Mutations in a nanobody designed against a gamma-butyrobetaine hydroxylase-like domain

The target is a gammaproteobacterial protein containing a gamma-butyrobetaine hydroxylase-like N-terminal domain, and the sequence used may represent only one domain. The binder is a 117-residue nanobody, numbered sequentially rather than by an antibody scheme.

Target sequence: MTETKTDTPSQHKKIERKRVPTDIIYHRRSRVLELRYGTHEPVTLGSEYLRVYSPSAEVQGHGPGEATLQLNKQDVNILGIEPQGSYAIRITFDDGHNTGVYTWNYLWELAEHVEQKWLDYLNRLSAAGYSR

Starting nanobody: QVQLAESGGGLVQPGGSLRLSCSASGGLSGNAVMGWYRQAPGKQRELVASIGGFFDPRTNYADSVKGRFTISRDNVEKRVYLEMNNLKPEDTAVYYCNARSMSGEYWGQGTQVTVSS

The predicted pose of the binder on its target:
Amino acid sequence: MTETKTDTPSQHKKIERKRVPTDIIYHRRSRVLELRYGTHEPVTLGSEYLRVYSPSAEVQGHGPGEATLQLNKQDVNILGIEPQGSYAIRITFDDGHNTGVYTWNYLWELAEHVEQKWLDYLNRLSAAGYSR
Amino acid sequence: QVQLAESGGGLVQPGGSLRLSCSASGGLSGNAVMGWYRQAPGKQRELVASIGGFFDPRTNYADSVKGRFTISRDNVEKRVYLEMNNLKPEDTAVYYCNARSMSGEYWGQGTQVTVSS
């Protein structure tokens, strides 16, 4: 049997496993969180980006379209990163926000869609009469 | 799916300049690391230059091209460029665009650069 029909169910599990970072490094001066995934190139997420897309209810609300536009976060820094079980990290920001629990899948989605999400945030700021 | 297309190759005299362009289509993430590789006949493919993603666009260069080649990236137009100056006959190769994302690695089909008098 040389068929490699491995593959639909095991592909789903394989994808979930590869989304767990092997290393998480915060660069305080450049304000970027670096995620390493073993043999893949590291990816980076800006601290402001993480803050304005925090998964906390204060930011995301309780349903679709309820997200609250986050203002004045361009200078935010990360004070601490703590494990949350084996499935996530909790990030404490220097503006006092510490209620976001970032699952591995959520971090992956933020990294995968960074350009689209960043532009969406900038557009929402502009539409509300703010600039960064 | 993600597709990469190179352009800008050609024949140039030693000391001359070329600018390679690579366009990306099919939804390549802004976090992808992009770069240029080259392969001369009978040689292994080698890294020429790379540029990091959206929040960390640091560049790396092969020693053989430092000071002569410059990589840059335009996230709005989804392009990466290689400016090649002071070209030498040993730069003759097929140049390939490359992108590495969290989801996979992608290659263009290559563009020929020939440096000859």
């Amino acid at each position: 049997m040389t068929e490699t029909k491995t593959d639909t169910p095991s592909q789903h599990k394989k994808i979930e496993r590869k989304r767990v970072p092997t290393d998480i490094i915060y660069h305080r001066r450049s304000r970027v969180l670096e995620l390493r995934y073993g043999t893949h190139e590291p990816v980076t997420l800006g601290s402001e980006y993480l803050r304005v897309y925090s998964p906390s209810a204060e930011v995301q609300g309780h349903g679709p379209g309820e997200a609250t536009l986050q203002l004045n976060k361009q200078d935010v820094n990360i004070l601490g990163i703590e494990p949350q079980g084996s499935y996530a990290i909790r990030i404490t920001f220097d503006d006092g926000h510490n209620t976001g629990v970032y699952t591995w899948n959520y971090l992956w989605e933020l990294a995968e869609h960074v350009e689209q999400k960043w532009l969406d945030y900038l557009n929402r700021l502009s539409a509300a009469g703010y600039s960064r | 799916q993600v597709q990469l297309a190179e352009s800008g190759g050609g024949l140039v005299q030693p000391g001359g300049s070329l600018r390679l362009s690579c366009s990306a289509s099919g939804g390549l993430s802004g976090n992808a690391v992009m770069g240029w590789y080259r392969q001369a006949p009978g040689k292994q493919r080698e890294l020429v230059a790379s540029i990091g993603g959206f929040f960390d666009p640091r560049t790396n260069y092969a020693d053989s091209v430092k000071g002569r080649f410059t990589i840059s990236r335009d996230n709005v137009e989804k392009r990466v460029y290689l400016e090649m100056n002071n070209l030498k006959p040993e730069d003759t190769a097929v140049y390939y665009c490359n992108a590495r994302s969290m989801s996979g690695e992608y290659w263009g089909q290559g563009t020929q650069v020939t440096v000859s008098s």

The site on the target spans a loop carrying His40, Glu41 and Pro42, a strand from Val43 to Gly46, and a helical surface that includes Tyr49, Trp108, Ala111, Glu112, Val114, Glu115 and Trp118. All structures and binding effects described here are computed predictions, not experimental measurements. Each design mutates the running best, initially the starting nanobody.

The first design is Asp56Ala/Met102Trp. Asp56 in CDR2 rests against the target's Thr44, and Met102 in CDR3 against its Val43, Trp108 and Ala111. Against the running best, the pair likely ties on binding, and it is not retained. Ala56 still reaches Thr44, while Trp102 contacts the target's Arg19, Tyr37, His40 and Trp108 and makes a backbone hydrogen bond to His40. The binder's Gly30 and Asn31 also gain hydrogen bonds. The bulky indole may simply trade one set of contacts for another, although opposing effects of the two mutations cannot be excluded.

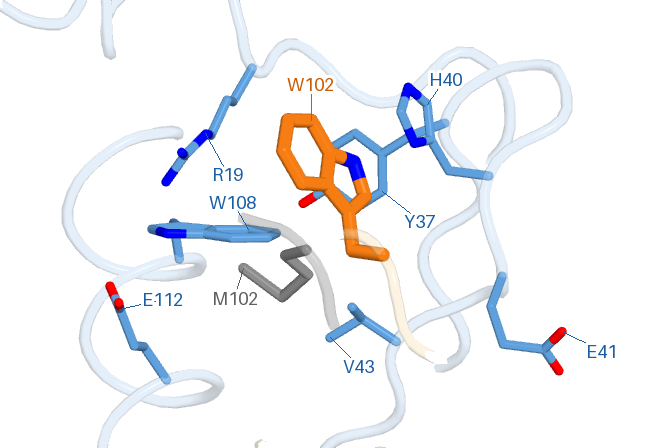
Met102Trp near target residues including Tyr37, His40 and Trp108, with the old side chain gray, the new one orange and the target's residues blue. Only one of the repeated predictions is pictured each time, with dashes for its possible hydrogen bonds; the text follows the consensus of the predictions, so the two can differ.

Arg100Lys alters a CDR3 residue that packs against the target's Glu41 and forms a salt bridge with it. The variant has a higher predicted affinity and becomes the running best. Lys100 keeps the packing without the salt bridge, while the binder's Phe55 gains contact with the target's Trp118, and Met102 with its Tyr37. The slimmer side chain may let the loops settle more closely, suggesting that this particular ion pair is dispensable.

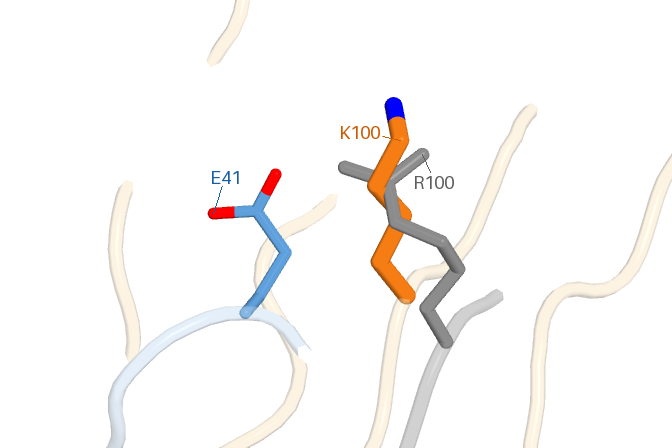
Arg100Lys beside the target's Glu41.

In Phe54Trp/Ser101Ala, the CDR2 phenylalanine being replaced lies on the target's Val114, Glu115 and Trp118, whereas Ser101 in CDR3 only grazes its His40. Swapped into the running best, the pair is predicted to impair binding, and it is dropped. Both new residues keep the same partners, but the nanobody shifts and its Phe55 loses contact with Trp118. Tryptophan may be too bulky for this part of the helix, though its effect cannot be separated from that of Ser101Ala.

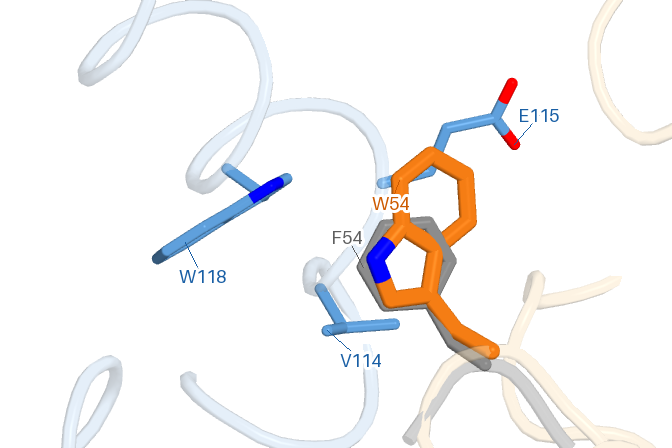
Phe54Trp with the target's Val114, Glu115 and Trp118.

Gly52Arg adds a long, positively charged side chain at a CDR2 position with no consistent target contact. Against the running best, it likely wins on binding, and it is carried forward. Arg52 packs against the target's Pro42. The gain plausibly comes from reaching unused surface, and a positive charge should suit the acidic neighborhood of Glu41.

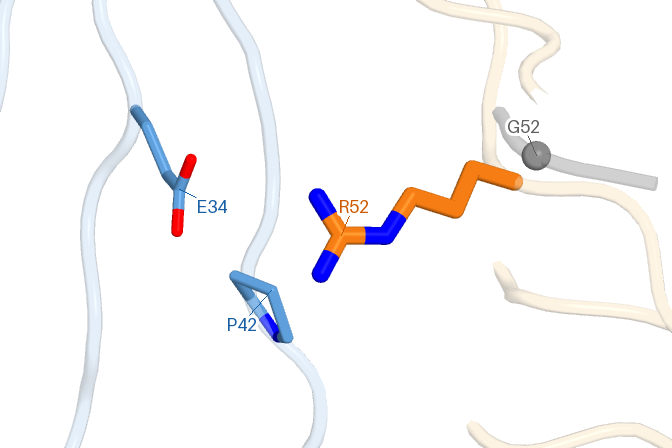
Gly52Arg with the target's Glu34 and Pro42.

Asn31Ser shortens a CDR1 residue that touches the target's Val43 and Val114 and hydrogen-bonds to the backbone of Thr44 and Ala111. The variant's predicted affinity is lower than that of the running best, so Asn31 stays. Ser31 retains only the Val43 contact. Its hydroxyl is probably too short to link the strand and the helix as the asparagine amide does.

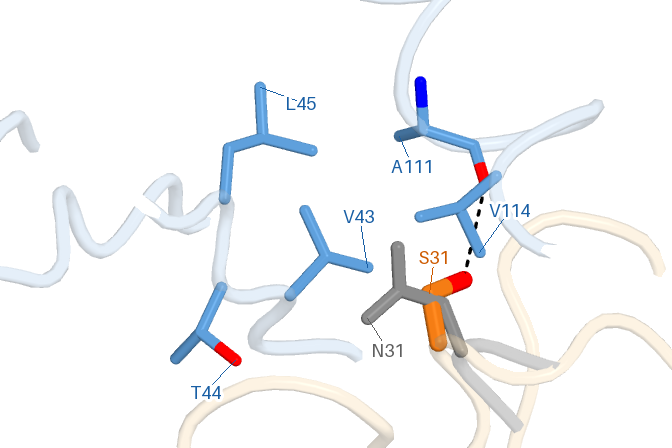
Asn31Ser among the target's Val43, Thr44, Ala111 and Val114.

Gly53Ile/Phe54Leu changes adjacent CDR2 residues, of which Gly53 has no persistent target contact and Phe54 covers the target's Val114, Glu115 and Trp118. Introduced together, they are predicted to boost binding greatly, and this design becomes the running best. Leu54 keeps all three partners, and Ile53 only brushes Glu115. Elsewhere in the binder, Arg52 gains a salt bridge to the target's Glu41, Gly30 a backbone-to-backbone hydrogen bond with Ala111, and Asn31 a hydrogen bond to the Thr44 side chain. Ser29 gives up its bonds to the backbone of Ala111 and Glu112, and Asn31 its contact with Val43. A smaller residue at 54 and a stiffer backbone at 53 may together seat the loops better, but neither mutation can be credited alone.

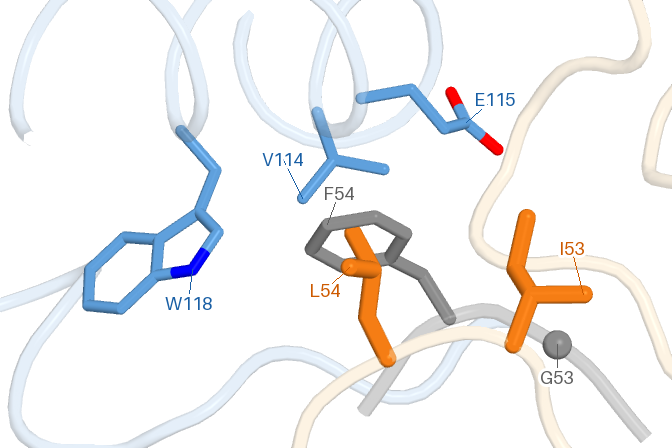
Gly53Ile/Phe54Leu with the target's Val114, Glu115 and Trp118.

Gly30Ser places a side chain on the CDR1 glycine whose backbone now bonds to that of the target's Ala111. Against the running best, it likely loses on binding by a wide margin, and it is discarded. The new serine packs against and hydrogen-bonds to the target's Glu115 instead, and the binder's Lys78 and Asp56 gain a salt bridge to Glu115 and a contact with the target's Val32, respectively. However, the Ala111 bond disappears, along with one Asn31 bond to Thr44, the Leu54 contact with Glu115 and the Met102 contact with Tyr37. Glycine probably allows a close approach to the helix that the new interactions cannot replace.

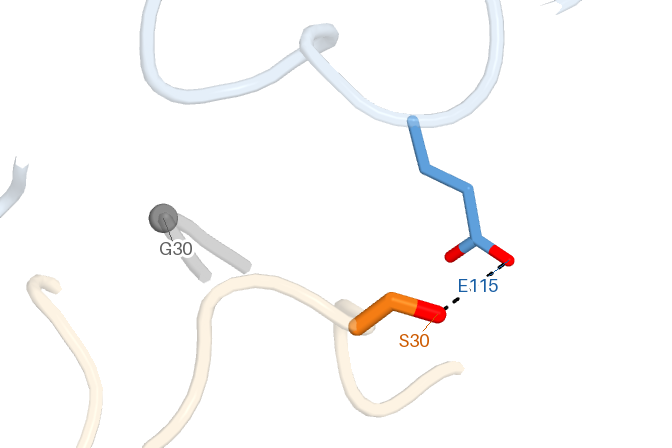
Gly30Ser beside the target's Glu115, with the old binder superposed on the new pose.

Ser101His enlarges a CDR3 residue that makes only marginal contact with the target's His40 and Glu41. Predicted affinity falls below that of the running best, and the serine is kept. His101 is just as marginal. The backbone of the binder's Met102 gains a hydrogen bond to His40, but Gly30 loses its bond to the target's Ala111 and Leu54 its contact with Trp118. The local contacts do not explain the decline, which may reflect these more distant losses.

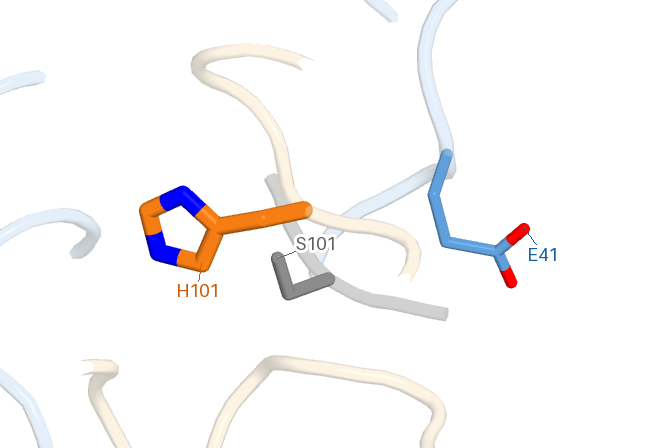
Ser101His beside the target's Glu41.

Ser29Thr/Arg52Ser involves both CDR1 and CDR2. Ser29 leans on the target's Glu112, while Arg52 forms a salt bridge with Glu41 and a hydrogen bond to the backbone of Pro42. Swapped into the running best, the pair is expected to impair binding severely, and it is rejected. Thr29 still touches Glu112, but Ser52 has no lasting contact with the target. Loss of the arginine's reach and charge is the likelier cause, consistent with the earlier Gly52Arg result, although Ser29Thr may contribute.

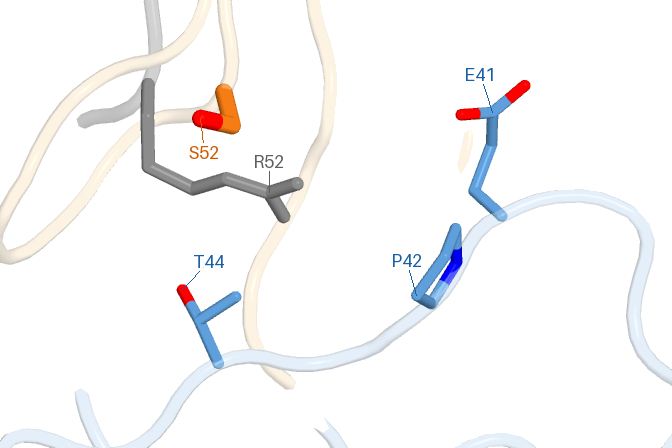
Arg52Ser with the target's Glu41, Pro42 and Thr44.

Asn31Ile replaces the CDR1 amide with a branched hydrocarbon. Asn31 at this stage hydrogen-bonds to both the backbone and side chain of the target's Thr44, and through its own backbone to Glu115. Against the running best, the variant likely loses heavily on binding, and it is set aside. No reliable pose emerges, so its contacts are unknown. An isoleucine side chain cannot form hydrogen bonds and would presumably leave the polar groups of Thr44 without a partner.

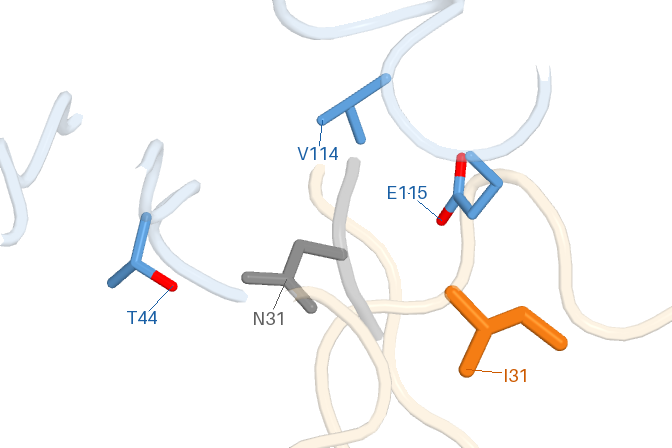
Asn31Ile with the target's Thr44, Val114 and Glu115, the variant superposed on the earlier design's pose.

Phe55Leu removes the CDR2 ring that nestles among the target's Leu45, Gly46, Tyr49, Val114 and Trp118. The variant's predicted affinity is far lower, and the running best is unchanged. Its placement on the target is too uncertain for contacts to be assigned. Leucine is hydrophobic but probably lacks the size and flat face needed to fill this partly aromatic patch.

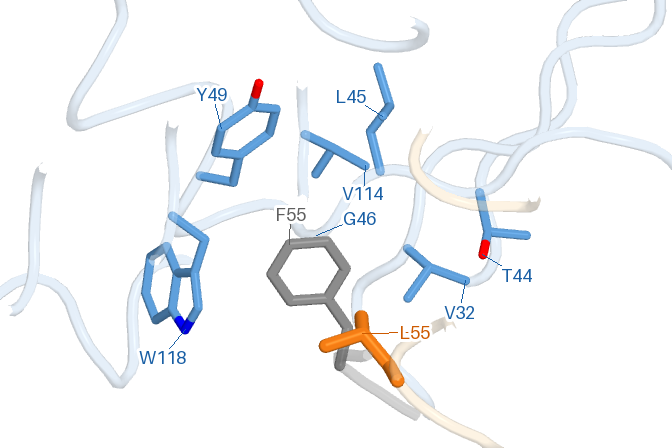
Phe55Leu with the target's Leu45, Gly46, Tyr49, Val114 and Trp118.

Phe55Trp/Gly104Gln enlarges the same ring and adds a side chain to a CDR3 glycine that lightly touches the target's His40. In the running best, these changes are predicted to weaken binding sharply, and neither is adopted. Trp55 reaches the same target residues as the phenylalanine, while Gln104 makes no stable contact. The binder's Leu54 loses the target's Glu115, and Asp56 gains its Val32. These modest differences do not account for so large a drop. The indole may fit poorly, or glutamine may disturb CDR3.

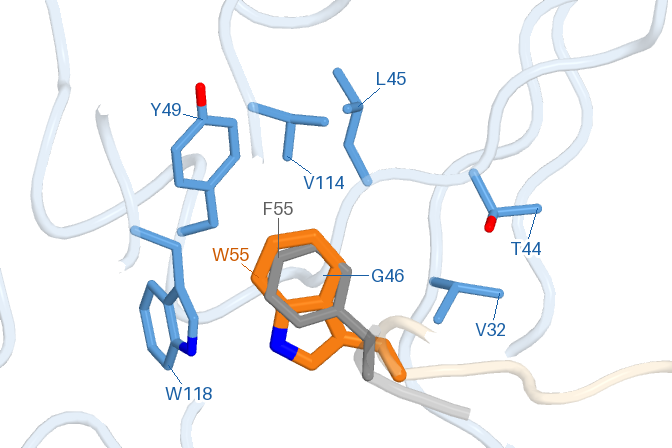
Phe55Trp with the target's Leu45, Gly46, Tyr49, Val114 and Trp118.

Phe55His/Lys100His puts histidine in place of both the ring on that hydrophobic patch and the lysine resting on the target's Glu41. Against the running best, the pair likely loses badly on binding, and it is not kept. The complex cannot be modelled with confidence. A smaller, polar ring plausibly suits the patch poorly, but the loss of Lys100 may also matter.

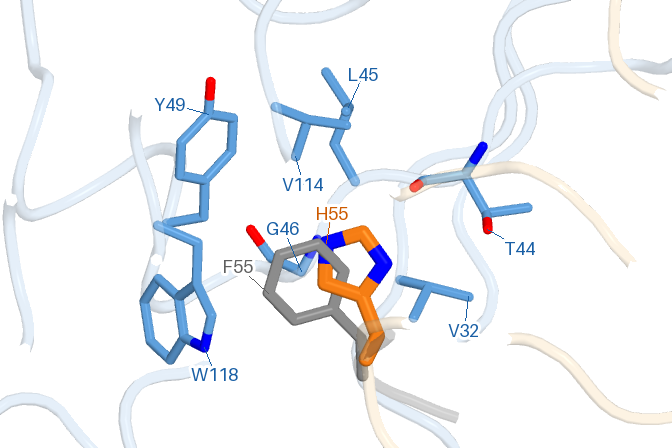
Phe55His with the target's Leu45, Tyr49, Val114 and Trp118, the variant superposed on the earlier design's pose.

Val33Ala trims a CDR1 side chain that packs against the target's Glu41. Predicted affinity is lower than for the running best, so the valine remains. Ala33 scarcely reaches Glu41, although the backbone of the binder's Ala32 gains a hydrogen bond to the target's Glu115. The valine's methyl groups probably supply useful packing against the glutamate side chain.

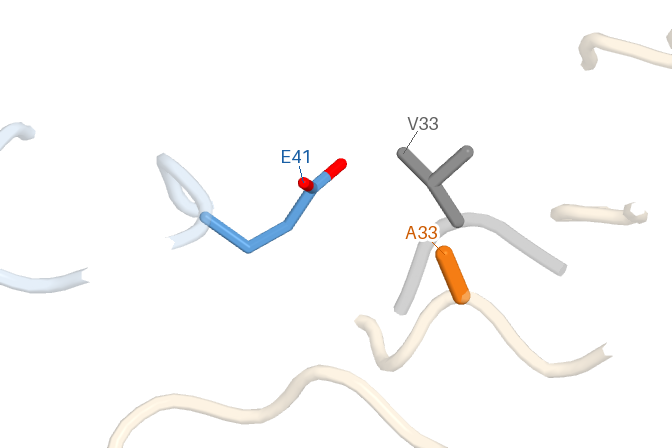
Val33Ala beside the target's Glu41.

Asn31Pro puts a rigid ring at the CDR1 position that hydrogen-bonds to the target's Thr44 and Glu115. Swapped into the running best, it is predicted to impair binding, and it is not carried forward. Pro31 packs against Glu115 and the binder's Ala32 against Glu41, but the asparagine's hydrogen bonds vanish, as does the bond from Gly30 to the target's Ala111. Like serine and isoleucine, proline lacks the side-chain amide that this position appears to need, and it has no backbone NH to donate either.

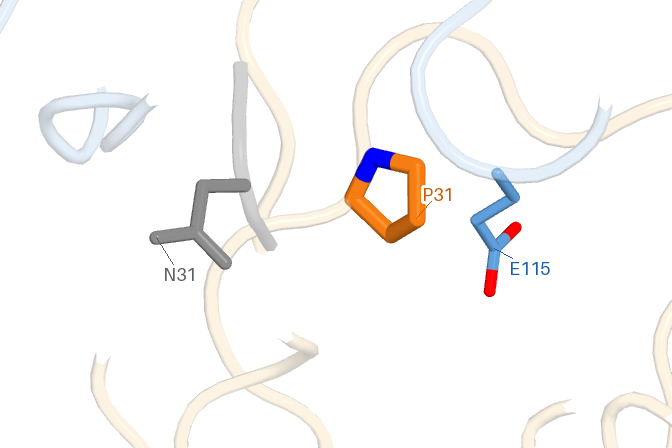
Asn31Pro beside the target's Glu115, with the old binder superposed on the new pose.

The best design overall is Gly52Arg/Gly53Ile/Phe54Leu/Arg100Lys. It is predicted to bind far better than the starting nanobody, with moderate confidence in the modelled interface.

Final nanobody: QVQLAESGGGLVQPGGSLRLSCSASGGLSGNAVMGWYRQAPGKQRELVASIRILFDPRTNYADSVKGRFTISRDNVEKRVYLEMNNLKPEDTAVYYCNAKSMSGEYWGQGTQVTVSS

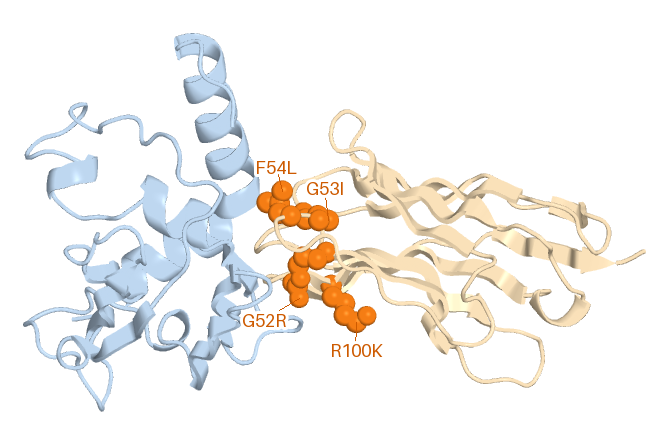
The final complex, with the target pale blue, the binder pale orange and side chains that differ from the start shown as orange spheres.

For this target, the predictions favor a binder with phenylalanine at 55 on the hydrophobic patch formed by the target's Leu45, Tyr49, Val114 and Trp118, flanked by isoleucine at 53 and leucine at 54, which are supported only as a pair. In CDR1 they favor glycine at 30, bonded to the target's Ala111 backbone, and asparagine at 31, bonded to Thr44. Around the target's Glu41 they favor a long, positive arginine at 52, with valine at 33 and lysine at 100 for packing. Met102 covers the target's Tyr37, Val43 and Trp108, and tryptophan there shows no advantage in the one combination tried. The predictions argue against replacing Phe55 or Asn31, adding a side chain at 30, shortening residue 33 or 52, and placing histidine at 101. They also disfavor tryptophan at 54, though it appears only alongside another mutation.